The target is steroid delta-isomerase from Propionibacteriales.

Target sequence: MPTRDQVEATVRQYVDAVGRQDLDATVALFAELARQEDPVGTPPNVGREAIRAFFTRANGVPFTTTLTGPLLVTGDHAAVHFTIEVDTGRAEPMVVRVIDLIRVDEDGLIADLRAVVDAG

Starting minibinder sequence: NKILEKAEKIKENLEDMTFEEFRKELDEIVDLAEKLIENVDEDEEEEKEELEKYVGYFFFLYIMSQTGNEEHFKSSFKKIIEYLKDQ

In silico complex, binder last:
Amino acid sequence: MPTRDQVEATVRQYVDAVGRQDLDATVALFAELARQEDPVGTPPNVGREAIRAFFTRANGVPFTTTLTGPLLVTGDHAAVHFTIEVDTGRAEPMVVRVIDLIRVDEDGLIADLRAVVDAG
Amino acid sequence: NKILEKAEKIKENLEDMTFEEFRKELDEIVDLAEKLIENVDEDEEEEKEELEKYVGYFFFLYIMSQTGNEEHFKSSFKKIIEYLKDQ
Repeated sequence: MPTRDQVEATVRQYVDAVGRQDLDATVALFAELARQEDPVGTPPNVGREAIRAFFTRANGVPFTTTLTGPLLVTGDHAAVHFTIEVDTGRAEPMVVRVIDLIRVDEDGLIADLRAVVDAG
Repeated sequence: NKILEKAEKIKENLEDMTFEEFRKELDEIVDLAEKLIENVDEDEEEEKEELEKYVGYFFFLYIMSQTGNEEHFKSSFKKIIEYLKDQ
């Protein structure tokens, strides 16, 4: 069972790495056989290779991330709220609202991620 | 530009497509762009970056299509195409 501090640190590092579009740092936070269902209802990305492909696609465009609610932790699970603002060259960005439910393993790595995504 | 030509054809038929048909077309655009990236000459970095941008924007549109808000999604799709054409 990871500590509460490990769970919180991993999730904060994840949102930060994603917002910096740091592909290597982002992928390194996932366990080798991690499962990422993003968004929920789509085929999951399983393993670092598939997860890297997901973030490679997303990192093709400039965006920023902003934490927009409390980080909630129960045991080895966390729920994190954030927005993604995608730059479209217009005054108004494309806004994507996300809640991730994340399970952290005993090594402090993301083992399961499920994203609820609402773009409006 | 093959990607924008395909996107324009989708835009022309947008009112007659279901969300499922549209999501399939977006997936095909992303796949096409990724295949084109594989064939870009190593010294053509500007072309590679342009194709990666197409992948990113159409991937985000694919994500939005999961939300079920058809009217906002169609509007966003049209706006993204116009933005990319102005580049």

All structures and binding effects here are computed rather than measured, and may be mistaken.

## Mutant 1

What does F60W, in the binder's helix 3, do?

Prediction: It is predicted to stabilize the complex. Phenylalanine packs against target A58, V61, F63, V86 and M94. Tryptophan keeps these, reaches I84 and hydrogen-bonds to the A58 backbone. A large ring with a hydrogen-bond donor seems to suit this hydrophobic patch. The mutant becomes the template, the design on which further replacements are made.

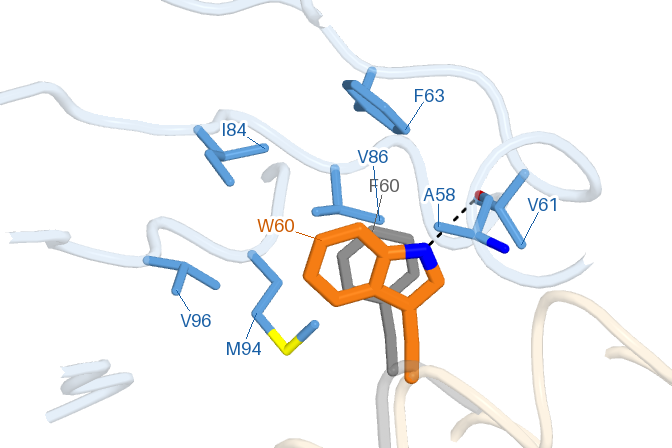
F60W beside target A58, F63 and I84, with the old side chain gray, the new one orange and target residues blue. Dashes in these pictures mark polar contacts in a single prediction; only those that persist from model to model count as bonds in the text.

## Mutant 2

How does the neighboring binder replacement F59W fare?

Prediction: The mutant is predicted to bind worse. Either ring lies against target F54, R57 and A58, but binder W60 loses target M94 and binder Q66 loses target P39. The extra bulk may shift the helix. F59 stays.

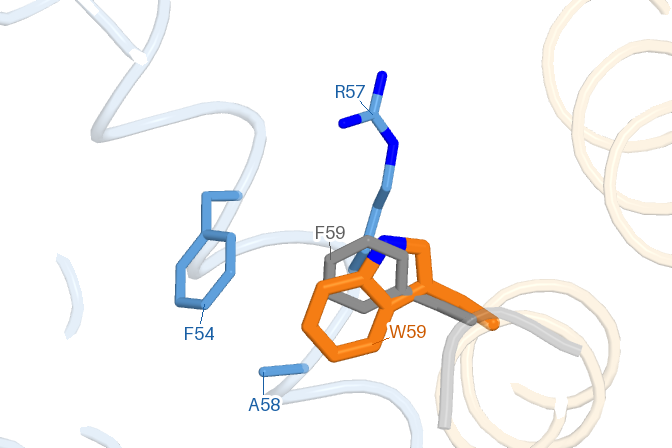
F59W with target F54, R57 and A58.

## Mutant 3

What about F59I at the same position?

Prediction: Predicted binding is reduced. Isoleucine retains target R57 but loses F54 and A58, suggesting that a short, branched side chain cannot cover the surface a phenyl ring does. The template is unchanged.

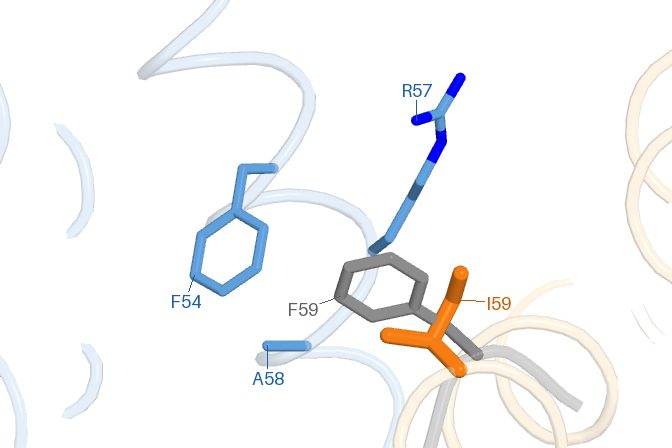
F59I with target F54, R57 and A58.

## Mutant 4

What happens when E34I, in binder helix 2, accompanies F59I?

Prediction: The pair is predicted to be severely damaging, and no reliable binding arrangement emerges. Binder E34 forms a salt bridge with target R57, which isoleucine cannot do. Since F59I alone costs less, losing this charge pair probably adds to the harm. Neither replacement is kept.

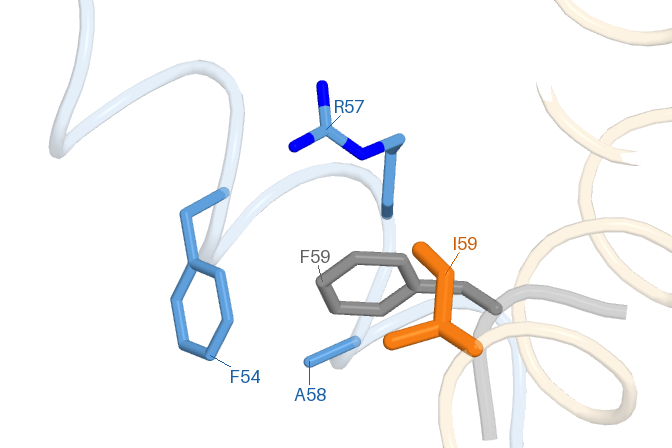
The F59I replacement with target F54, R57 and A58.

## Mutant 5

How does the binder respond to E34P alone?

Prediction: It is predicted to bind far worse. Proline gives up the packing and salt bridge with target R57 and finds no lasting contact. It may also distort helix 2, so charge need not be the whole explanation. E34 stays.

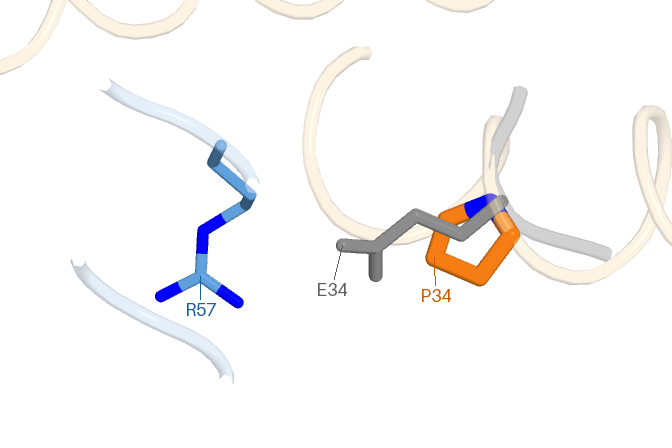
E34P with target R57.

## Mutant 6

What follows from combining Y57V and T67M in binder helix 3?

Prediction: Predicted binding is essentially unchanged. Valine only grazes target V61 and T88, where tyrosine packs. Methionine extends position 67's contact from target A119 to V117 and D118, while binder N69 and H72 lose hydrogen bonds to the target backbone. Gains and losses may cancel, and the template stands.

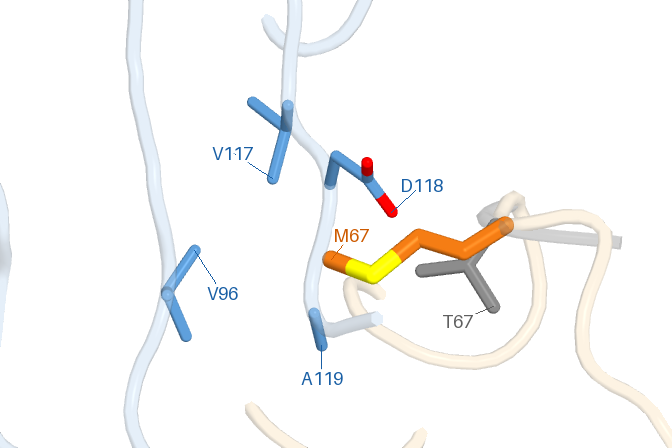
The T67M replacement with target V117, D118 and A119.

## Mutant 7

What is the effect of M64L, also in helix 3?

Prediction: It is predicted to be advantageous. Leucine holds target M94 but releases A119. Binder W60 trades target V61 for V96, binder Y57 and Y83 gain packing on target D87 and T88, and binder N69 loses target G120. These mixed changes give no clear explanation, though a less flexible hydrophobic side chain may help. This is the new template.

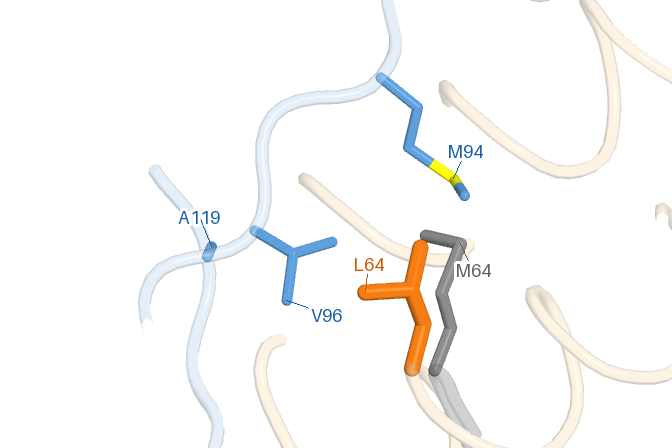
M64L with target M94, V96 and A119.

## Mutant 8

How do F59W and I63M behave together in the binder?

Prediction: They are predicted to destabilize the complex. W59 preserves phenylalanine's contacts, and M63 adds target F54 to isoleucine's contact with P39. However, binder Q66 loses target T42 and binder T67 loses target D118. F59W was already unfavorable on an earlier template, so I63M's own effect is unclear. Both are dropped.

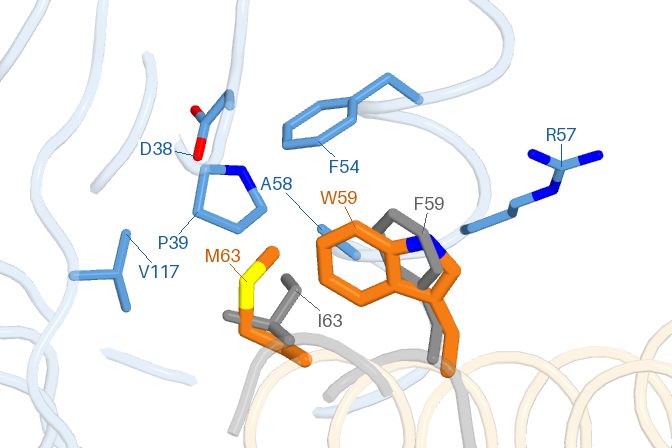
F59W and I63M with target P39, F54, R57 and A58.

## Mutant 9

What if the binder takes both Y57F and T67F?

Prediction: Predicted binding is reduced. F57 still rests on target V61 and T88 but, lacking a hydroxyl, loses the hydrogen bond to the D87 backbone. F67 keeps target V117 and exchanges D118 for P39. Either replacement could be responsible, and neither is retained.

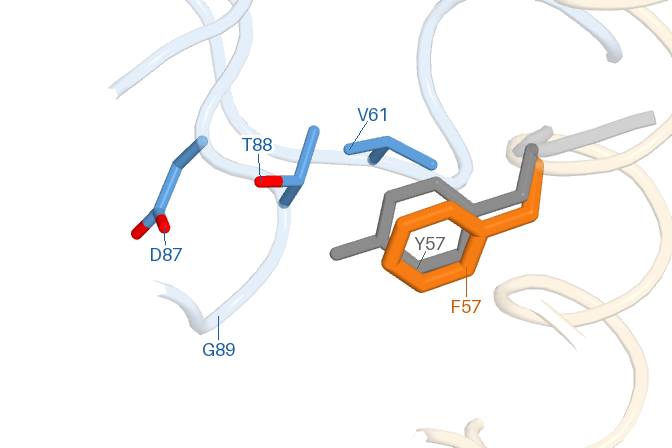
The Y57F replacement with target V61, D87 and T88.

## Mutant 10

What does I63K do in the binder's helix 3?

Prediction: The mutant is predicted to bind worse. Lysine leaves target P39, touches F54 and forms a salt bridge with D38, while binder W60 loses target M94 and V96. The new charge pair probably fails to repay the lost hydrophobic packing and the cost of shedding water. I63 stays.

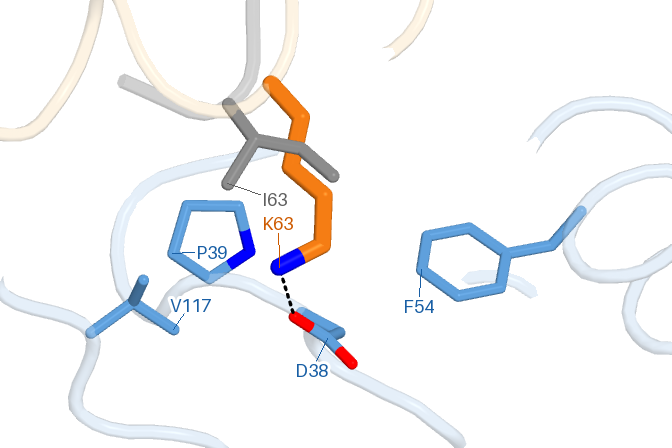
I63K with target D38, P39 and F54.

## Mutant 11

Does the charge reversal K53E, in binder helix 3, matter?

Prediction: It is predicted to be tolerated, with little change either way. Lysine and glutamate both merely brush target G60 and V61, which probably explains the indifference to charge. The template keeps K53.

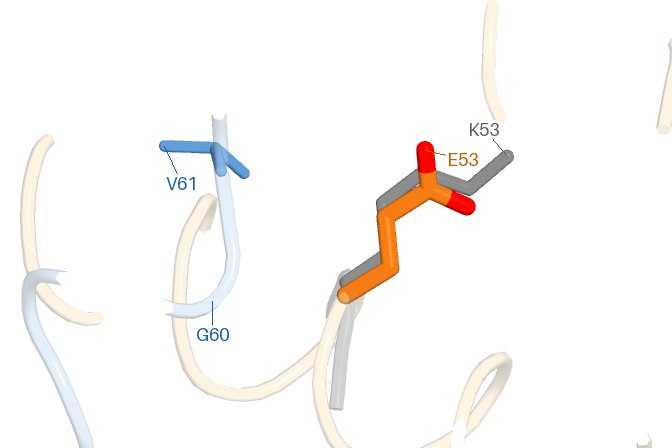
K53E with target G60 and V61.

## Mutant 12

How do V30A in binder helix 2 and Y83L in helix 4 fare together?

Prediction: They are predicted to destabilize the complex greatly. Alanine loses valine's faint contact with target R57, and leucine keeps target T88 but loses G89. A new salt bridge from binder D31 to target R57 is no rescue. Such modest changes hardly explain the drop; the binder's own helix packing may suffer. Both are discarded.

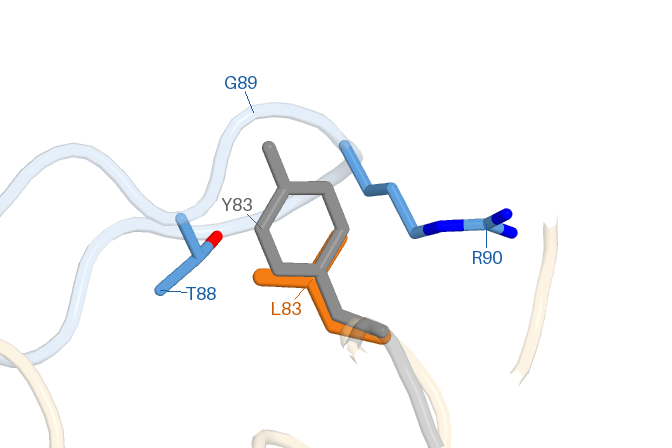
The Y83L replacement with target T88, G89 and R90.

## Mutant 13

What happens with G56M in binder helix 3?

Prediction: It is predicted to be highly damaging, leaving no dependable model of the complex. Glycine sits just within reach of target R57, G60 and V61. With no side chain, it probably permits a close approach that methionine blocks. G56 stays.

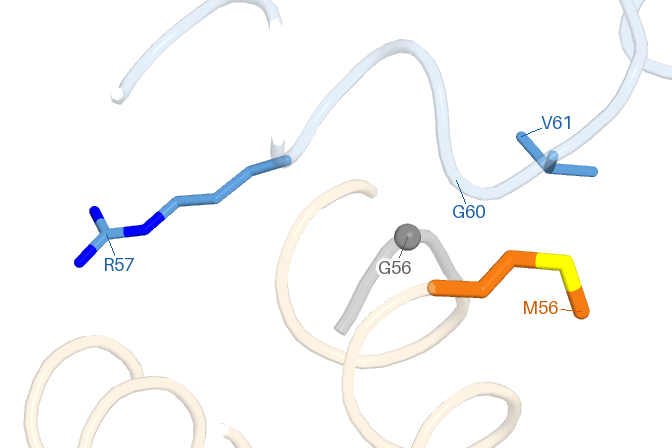
G56M with target R57, G60 and V61.

## Mutant 14

What does the binder replacement T67R do?

Prediction: The mutant is predicted to bind worse. Threonine packs against target V117 and D118, whereas arginine only skims V116 and V117 and forms no salt bridge with D118. Binder H72 also loses target A119. A long, charged side chain seems a poor fit here, and the template stands.

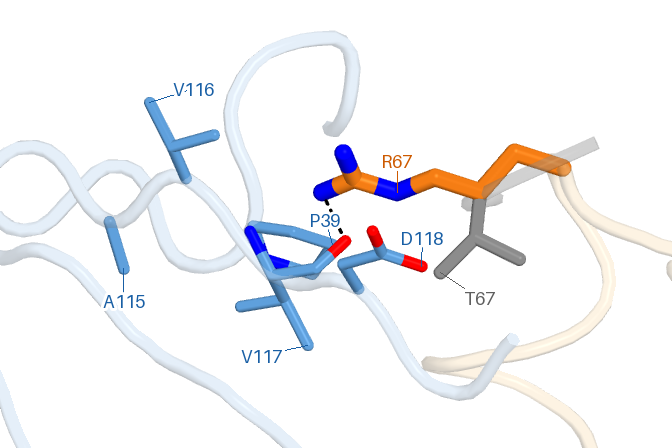
T67R with target V116, V117 and D118.

## Mutant 15

What results from pairing K53Q with T67A in the binder?

Prediction: Predicted binding is improved. Q53, like lysine, hardly meets target G60 and V61. A67 keeps target V117, loses D118 and forms a backbone-to-backbone hydrogen bond with A119; binder N69 forms another with target G120. Binder Y57 loses its bond to target D87. Alanine may let the backbones draw closer, although neither replacement is tested alone. Both enter the template.

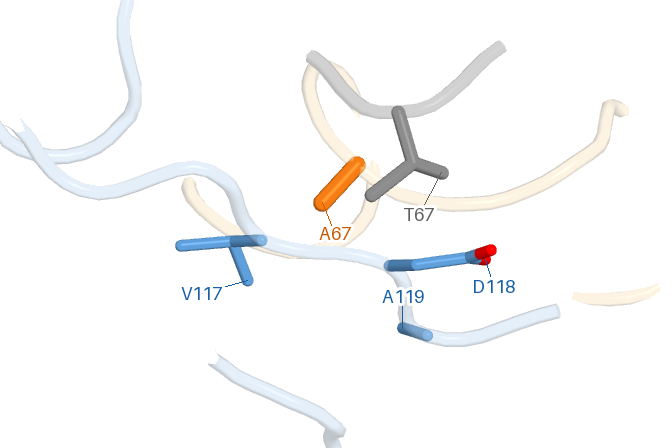
The T67A replacement with target V117, D118 and A119.

## Mutant 16

What does the reversion W60F do in this template?

Prediction: It is predicted to bind about equally well. Phenylalanine covers the same target patch plus M94, but loses the hydrogen bond to A58. Binder A67 and N69 lose their backbone bonds, while binder Y57 regains its bond to target D87. Tryptophan's earlier advantage apparently depends on its surroundings. W60 stays.

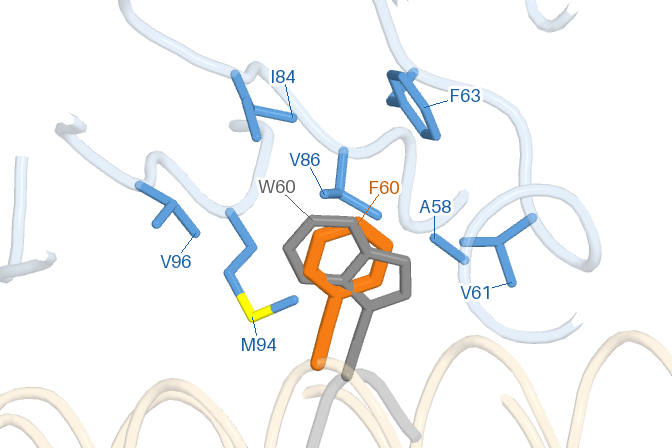
W60F with target A58, F63, I84 and M94.

## What the predictions favor

The best design overall is mutant 15, carrying K53Q, F60W, M64L and T67A. It is predicted to bind far better than the starting design.

Final sequence: NKILEKAEKIKENLEDMTFEEFRKELDEIVDLAEKLIENVDEDEEEEKEELEQYVGYFFWLYILSQAGNEEHFKSSFKKIIEYLKDQ

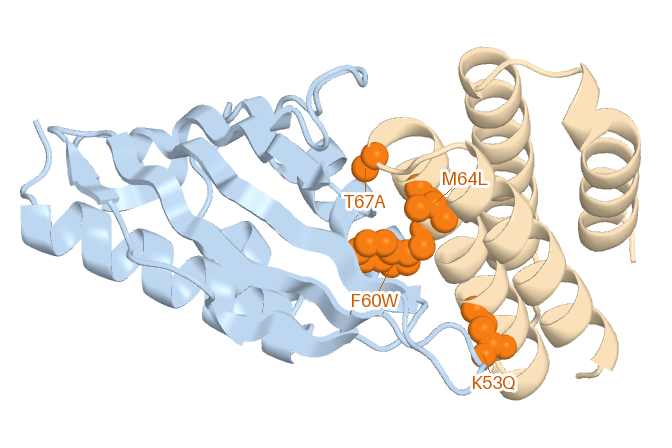
The final complex, with the target pale blue, the binder pale orange and side chains that differ from the start as orange spheres.

The predictions favor a largely hydrophobic face on binder helix 3. Position 60 suits a large aromatic against target A58, V61, F63, I84 and V86, and position 59 suits phenylalanine against target F54, R57 and A58. Binder I63 covers target P39, and binder L64 covers target M94.

Around this core, they favor glycine at binder position 56 and glutamate at 34, paired with target R57. Alanine at 67, tested only with K53Q, accompanies backbone bonding to target A119 and G120. Binder Y57 and Y83 rest on the target loop around T88 and G89, while position 53 accepts either charge.

They disfavor methionine at 56, tryptophan or isoleucine at 59, lysine at 63, arginine at 67, proline at 34, and V30A combined with Y83L.